# A minibinder against a YlxR domain-containing protein

The binder covers one face of a helix near the C-terminus of its target, a YlxR domain-containing protein from Synergistales, along with a neighbouring strand and loops. This surface mixes small and hydrophobic residues with acidic ones.

Target sequence: MMRRRPRTCVGCREESPKREMLRIARNAAGEVSVDPSGRLPGRGAYVCLKEECILSARKRDALSKALRVKVDAGVYDTLLGMAAEAEGGEEKGQ

Starting minibinder, of 94 residues: SKLRRMERAFNQFVRDIERLARKYYKPGGKEFKTVLKIIRELKRIFKKDPKTARMYRKIGRVFKRNRKYLPSKDFRRELRQVMRNFFIRMANAQ

Co-folded model of the target and the binder:
Amino acid sequence: MMRRRPRTCVGCREESPKREMLRIARNAAGEVSVDPSGRLPGRGAYVCLKEECILSARKRDALSKALRVKVDAGVYDTLLGMAAEAEGGEEKGQ
Amino acid sequence: SKLRRMERAFNQFVRDIERLARKYYKPGGKEFKTVLKIIRELKRIFKKDPKTARMYRKIGRVFKRNRKYLPSKDFRRELRQVMRNFFIRMANAQ
Repeated sequence: MMRRRPRTCVGCREESPKREMLRIARNAAGEVSVDPSGRLPGRGAYVCLKEECILSARKRDALSKALRVKVDAGVYDTLLGMAAEAEGGEEKGQ
Repeated sequence: SKLRRMERAFNQFVRDIERLARKYYKPGGKEFKTVLKIIRELKRIFKKDPKTARMYRKIGRVFKRNRKYLPSKDFRRELRQVMRNFFIRMANAQ
């Protein structure tokens, strides 16, 4: 039987959503990084690149809890900016 | 410091935008002049408030308003990557 390894959004709690998730990594020194490749060493947490999920994660400070280190509020603000840009940038094919 | 790291991320963002403009548009041409105007607006936005989600939304709006003056699809695709890298660097500067 194959072992499952679901990636769950810390905001919406959905397992393996079809939308893009960003991995946030904490290394051995306790430094937090956004990890687009998914290959940085250390503990990881995932959040959908979607405003609702990031707002929910910010409200509960879910990234800090998952990574066991305080995640600066500026990280959530930047993720919100990324989500807004991703949402707005795909519609204009003209 | 955080502010110094964020300034470096923003300066890299400006350099990347300038490089894309030179790659896709004739120096002195209309599109190139539009990119220079965009850069001036981005510097104003960043100087005023480098730490908030509002700053990131304002940056996105500047590019959205000017999309029609920047017709190359390849330019816009690479610009989205440049913007994503800027946001990642900003998050990692926290």

Every structure and binding effect described here is computed rather than measured. Each mutant is made from, and compared with, the baseline, meaning the best design so far. Target residues are labelled as such; all others are the binder's.

## The acidic helix face and the binder's periphery

The first mutant has valine in place of Thr34, which makes no steady target contact, and lysine in place of Met83, which rests against target Glu85. The pair is predicted to be helpful and becomes the baseline. Val34 stays out of the interface, while Lys83 keeps the contact and adds a salt bridge, making charge pairing the likelier explanation.

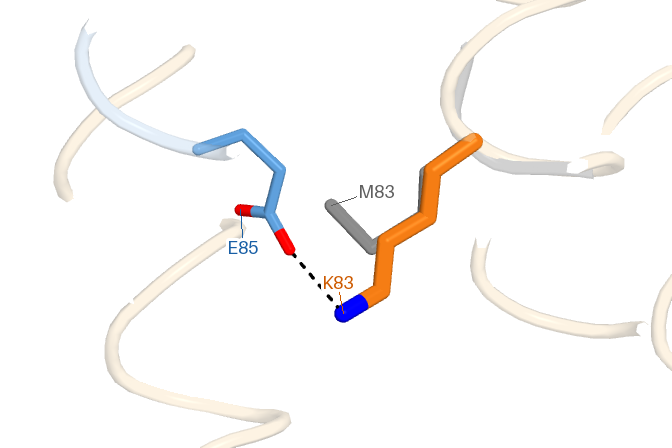
Lysine (new side chain, orange) in place of Met83 (old, gray), beside target Glu85 (blue). The close-ups each come from a single predicted structure, whose polar contacts are dashed; a bond that most other predictions lack is treated as absent in the text.

Next come serine in place of Thr52, which lacks a steady contact, and phenylalanine in place of Tyr56, which lies against target Asp77, Thr78 and Gly81 and hydrogen-bonds to that threonine. This is predicted to be very harmful. Phe56 keeps the packing without the bond, Ser52 grazes target Asp77, and Phe87 leaves target Thr78. The missing hydroxyl may matter, though its effect is not isolated.

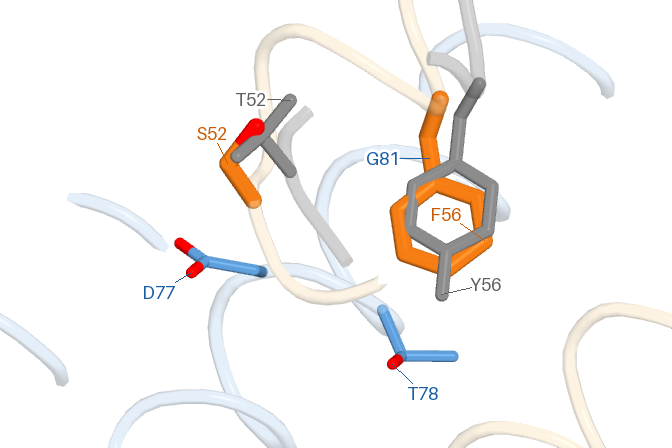
Phenylalanine at 56 and serine at 52, with target Asp77, Thr78 and Gly81.

Asparagine in place of Ser1 and arginine in place of Lys47 alter residues with no lasting target contact. Predicted to be helpful, both are carried forward. Neither new residue engages the target, and Arg67 loses a salt bridge to target Glu91, so the contacts do not explain the gain.

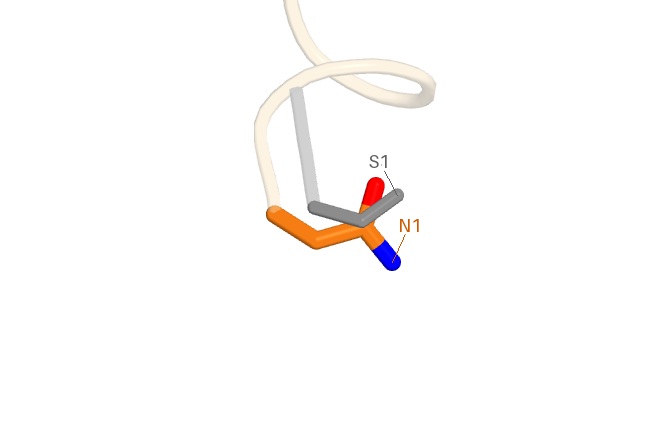
Asparagine in place of Ser1, with no target residue near enough to draw.

Another mutant puts asparagine in place of Thr52, now grazing target Asp77, and glutamate in place of Tyr56, still against target Asp77, Thr78 and Gly81. It is predicted to be very harmful, and no reliable binding pose emerges. Plausibly, glutamate both forfeits the ring's packing and repels the nearby aspartate.

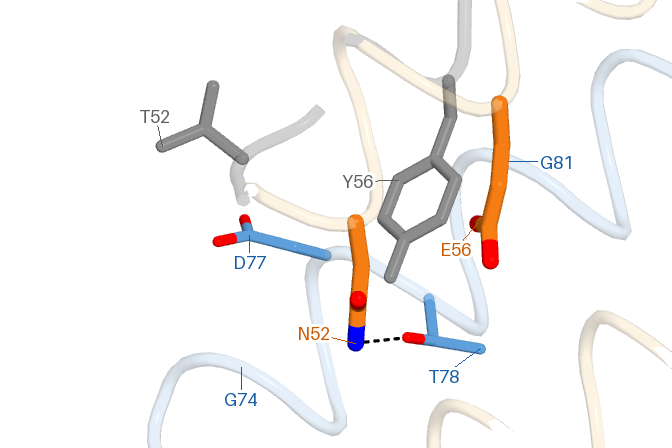
Glutamate at 56 and asparagine at 52, with target Gly74, Asp77, Thr78 and Gly81.

Isoleucine in place of Val14, outside the interface, accompanies leucine in place of Gly60, which only brushes target Glu85. The combination is predicted to be helpful and joins the baseline. Ile14 makes no steady contact, but Leu60 settles against target Ala84 and Glu85. Ala53 gains a backbone hydrogen bond to target Asp77 and contact with target Leu80, and Arg80 meets target Glu85, while target Thr78 loses its bond to Tyr56 and its contact with Phe87. Leucine may both fill a gap and steady the helix better than glycine.

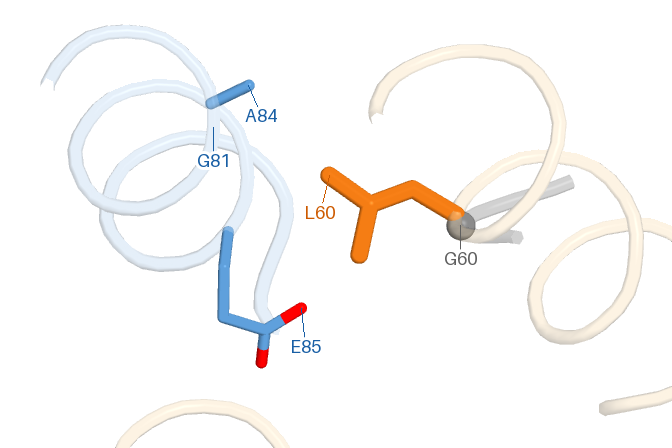
Leucine in place of Gly60, with target Gly81, Ala84 and Glu85.

## Around target Met82 and the adjoining strand

Methionine in place of Lys51, which grazes target Asp77, comes with tryptophan in place of Phe87, which covers target Gly81, Met82 and Glu85. Together they are predicted to be very harmful. Met51 reaches target Gly74, Trp87 trades target Glu85 for target Thr78, and Ala53 loses its contacts. The larger ring may shift the binder on the helix.

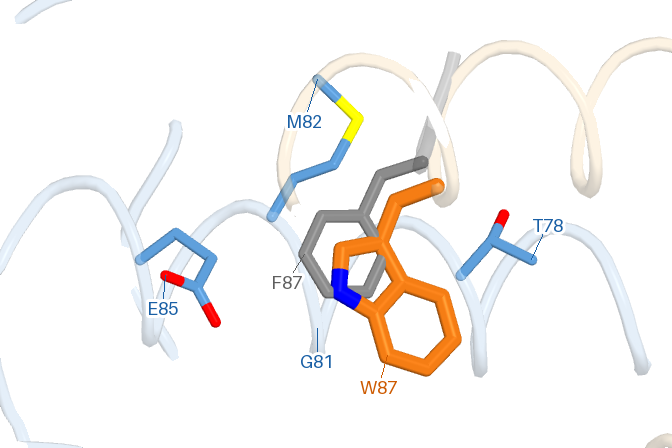
Tryptophan in place of Phe87, with target Thr78, Gly81, Met82 and Glu85.

Arg84 forms a salt bridge with target Glu20 and touches target Met82, while Asn92 meets target Ser33 and hydrogen-bonds to the backbone of target Val34. Methionine in place of Arg84 with leucine in place of Asn92 is predicted to be severely harmful. The binder cannot be placed with confidence, perhaps because neither new side chain can supply those polar links.

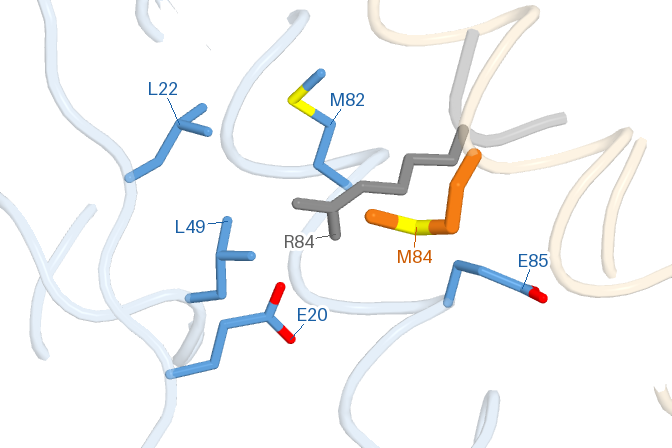
Methionine in place of Arg84, with target Glu20, Leu22, Leu49, Met82 and Glu85.

Phenylalanine in place of Tyr69, outside the interface, is paired with methionine in place of Lys83, the salt-bridge partner of target Glu85. This mutant is predicted to be harmful. Phe69 stays clear of the target and Met83 scarcely reaches the glutamate. Other contacts shift too, but the result supports a role for positive charge at 83.

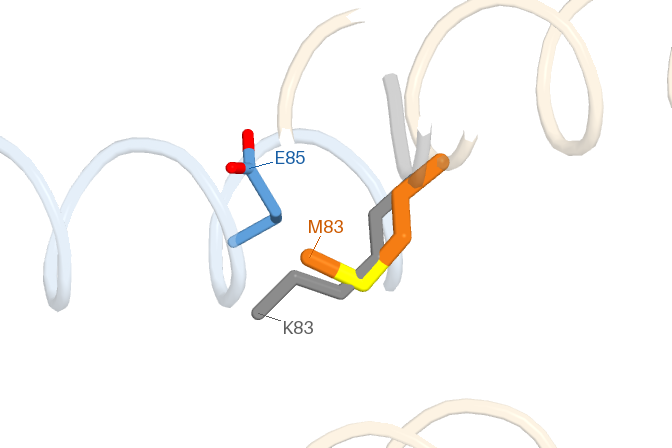
Methionine in place of Lys83, beside target Glu85.

Histidine in place of Phe87 and phenylalanine in place of Ile88 change neighbours that share target Met82, with Ile88 also touching target Val34 and Pro36. The change is predicted to be very harmful. His87 exchanges target Glu85 for target Thr78, and Phe88 loses the methionine. A polar ring and a bulkier neighbour may fit this hydrophobic patch poorly.

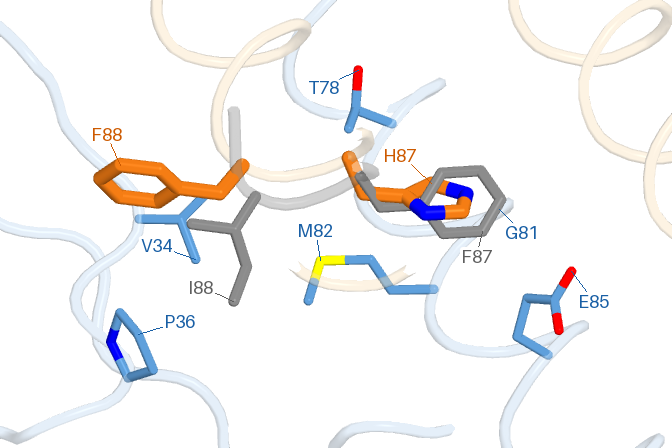
Histidine at 87 and phenylalanine at 88, with target Val34, Pro36, Gly81 and Met82.

Glutamine goes in place of both Tyr56, which lies against target Asp77 and Thr78, and Arg67, now without a steady partner. The replacements are predicted to be strongly harmful, leaving no dependable pose. Loss of the aromatic ring is the more plausible cause.

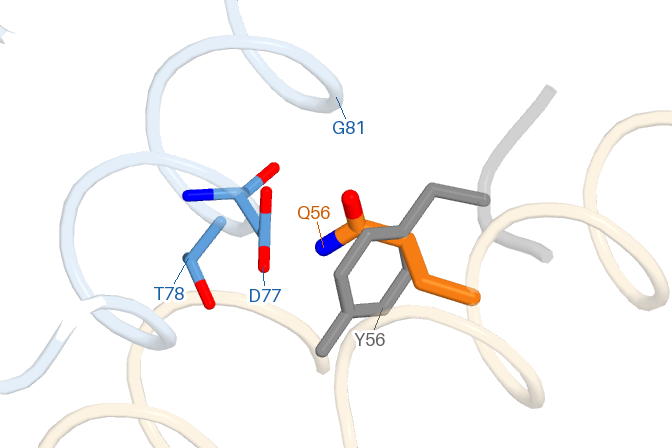
Glutamine in place of Tyr56, with target Asp77, Thr78 and Gly81.

Asparagine in place of Ala53, which sits against target Asp77 and Leu80, is combined with serine in place of Asn92, the link to the target strand. The pair is predicted to be harmful. Asn53 retains only packing against the aspartate, and Ser92 merely brushes target Val32 and Ser33. Serine is probably too short for the strand hydrogen bond, while Asn53 may crowd a close approach.

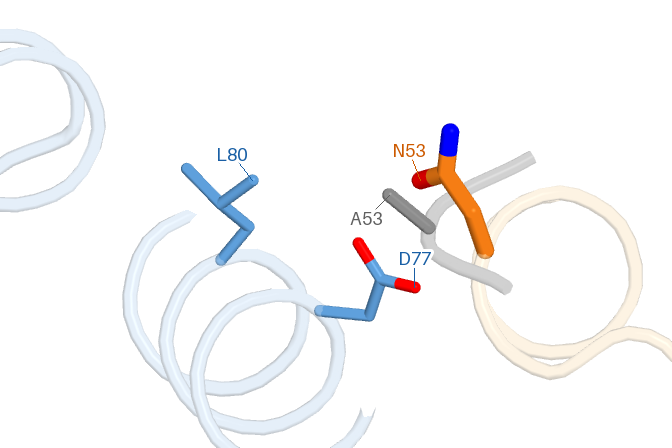
Asparagine in place of Ala53, with target Asp77 and Leu80.

Valine in place of the unengaged Arg67, with leucine in place of Phe87 over target Gly81, Met82 and Glu85, is predicted to be very harmful. Val67 finds no partner and Leu87 misses the glutamate. A flat ring probably covers the surface at the glycine better than a branched chain does.

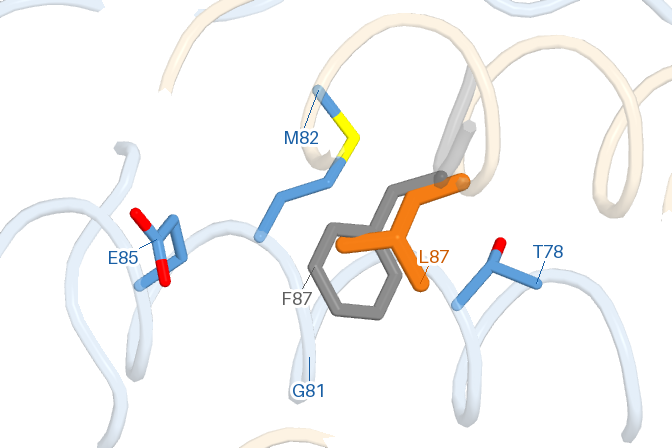
Leucine in place of Phe87, with target Thr78, Gly81, Met82 and Glu85.

Leucine in place of Phe87 recurs with lysine in place of Ile88, which contacts target Val34, Pro36 and Met82. Predicted to be severely harmful, this mutant has no trustworthy bound arrangement. A charge among hydrophobic residues probably compounds the loss of the ring.

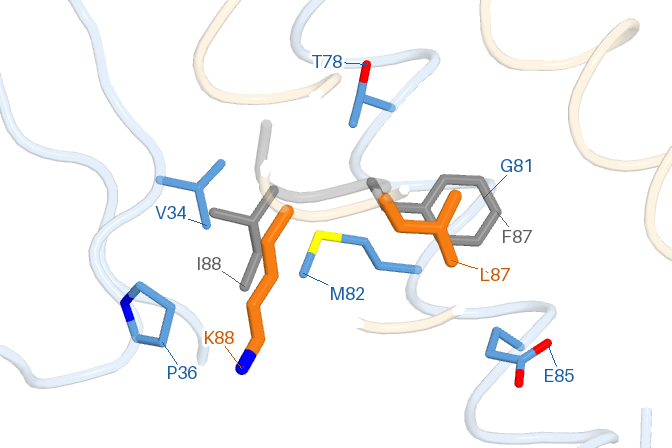
Leucine at 87 and lysine at 88, with target Val34, Pro36, Gly81 and Met82.

Valine in place of Phe87 and serine in place of Asn92 alter contacts with the target's helix and strand, respectively. The result is predicted to be very harmful, and the binder's position becomes uncertain. Shortening both side chains presumably loosens both attachments.

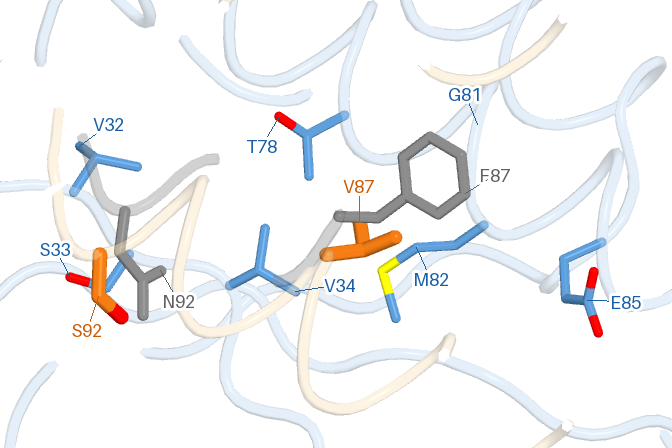
Valine at 87 and serine at 92, with target Ser33, Val34, Gly81 and Met82.

## Along the target helix and its preceding loop

Phenylalanine in place of Tyr56 and tyrosine in place of Phe87 move a hydroxyl between rings that both lie on the target helix. The swap is predicted to be very harmful. Both rings keep their partners and Tyr87 adds target Thr78, but Ala53 loses its hydrogen bond and target Leu80, and Arg80 leaves target Glu85. The ring contacts themselves do not explain so large an effect.

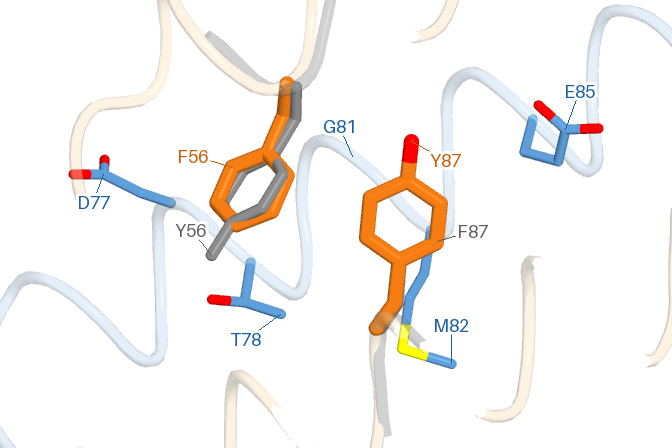
Tyrosine at 87 and phenylalanine at 56, with target Asp77, Thr78, Gly81, Met82 and Glu85.

Leucine in place of Tyr56, on target Asp77 and Thr78, accompanies valine in place of Gln94, on target Asp72, Gly74 and Val75. These replacements are predicted to be strongly harmful. Each new residue loses the aspartate contact, and Ile88 parts from target Val34. Both side chains may lack the necessary reach or polarity.

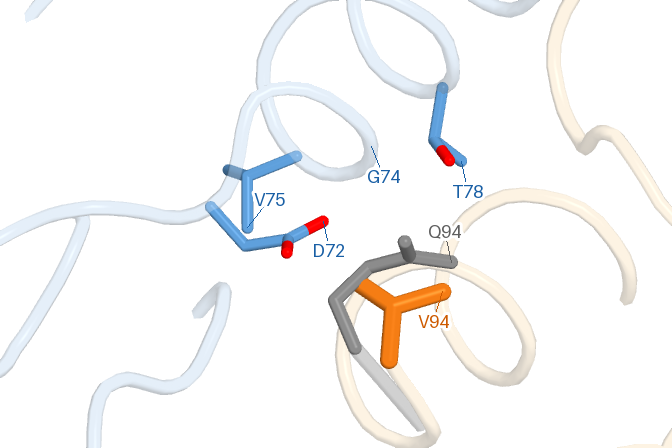
Valine in place of Gln94, with target Asp72, Gly74, Val75 and Thr78.

With tyrosine in place of Arg84, the partner of target Glu20, and leucine in place of Phe87 on the target helix, the change is predicted to be very harmful. Tyr84 touches target Met82 and Glu85, and Leu87 touches target Thr78, Gly81 and Met82. The lost salt bridge may contribute, but Leu87 also appears in badly affected mutants that retain Arg84.

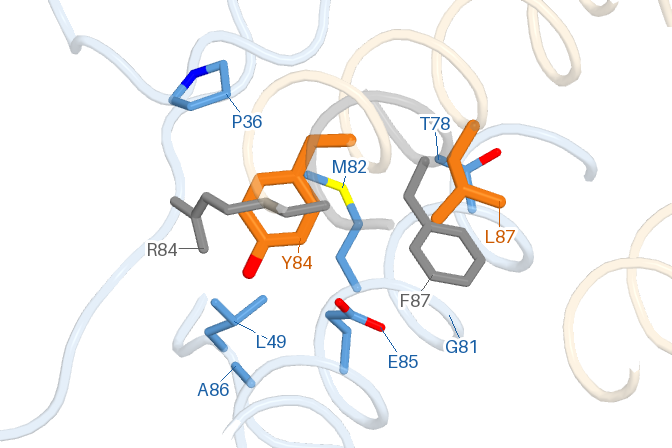
Tyrosine at 84 and leucine at 87, with target Thr78, Gly81, Met82 and Glu85.

Valine in place of Lys51, which skims target Asp77, and asparagine in place of Ser72, which has no steady contact, both fall in binder loops. They are predicted to be harmless, with essentially no change, and the baseline stands. Contacts shift elsewhere, but Val51 still skims the aspartate and Asn72 remains unengaged, suggesting peripheral roles.

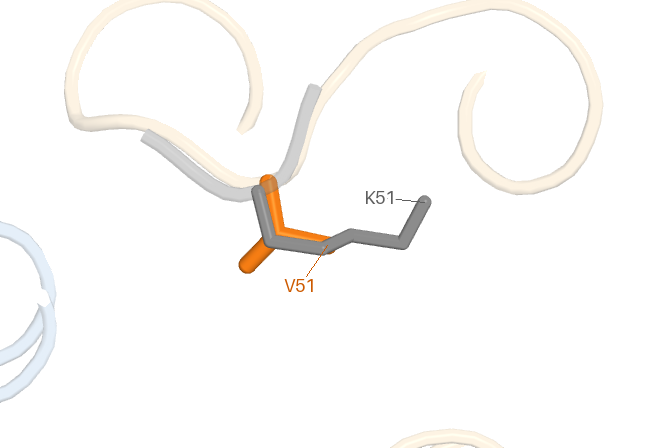
Valine in place of Lys51, with no target residue near enough to draw.

Glycine in place of Ala53, against target Asp77 and Leu80, comes with phenylalanine in place of Tyr56, against target Asp77 and Thr78. The mutant is predicted to be very harmful. Phe56 keeps its partners, whereas Gly53 hardly meets the aspartate. Glycine may cost packing and helix stability, though every mutant carrying Phe56 fares as badly.

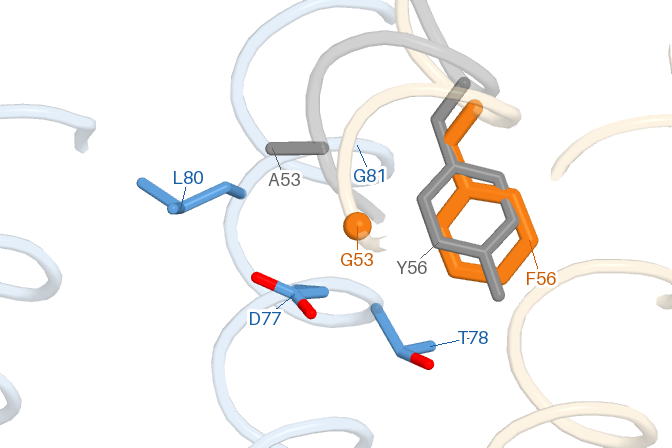
Phenylalanine at 56 and glycine at 53, with target Asp77, Thr78, Leu80 and Gly81.

## The interface as a whole

The best design is the fifth mutant, which carries Asn1, Ile14, Val34, Arg47, Leu60 and Lys83. It is predicted to be far better than the start, and its interface is modelled with confidence.

Final sequence: NKLRRMERAFNQFIRDIERLARKYYKPGGKEFKVVLKIIRELKRIFRKDPKTARMYRKILRVFKRNRKYLPSKDFRRELRQVKRNFFIRMANAQ

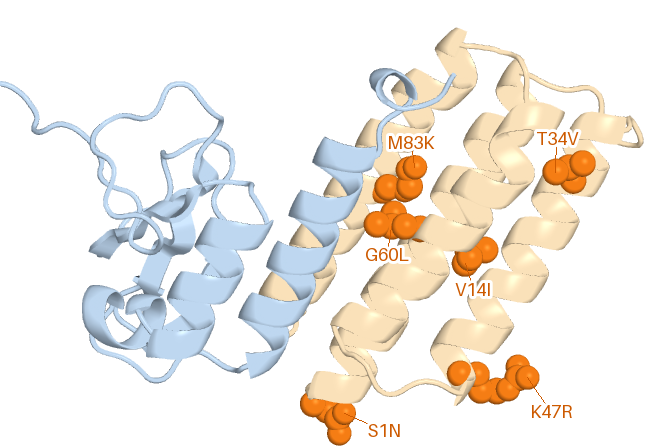
The final complex, with the target pale blue, the binder pale orange and side chains that differ from the start as orange spheres.

The predictions favor a closely fitted hydrophobic centre, with Phe87 over target Gly81 and Met82, and Ile88 against target Val34, Pro36 and Met82. Along the target helix they favor a small alanine at 53, tyrosine at 56 and leucine at 60. Polar links surround this centre: Lys83 pairs with target Glu85, Arg84 with target Glu20, and Asn92 with the backbone of target Val34, while Gln94 covers the start of the target helix.

Because the replacements come in pairs, individual preferences remain inferences. With that caution, the predictions argue against resizing the ring at 87 or making it polar, replacing Tyr56 even with phenylalanine, adding charge or bulk at 88, enlarging or removing the side chain at 53, and giving up the positive charges at 83 and 84 or the hydrogen bond at 92.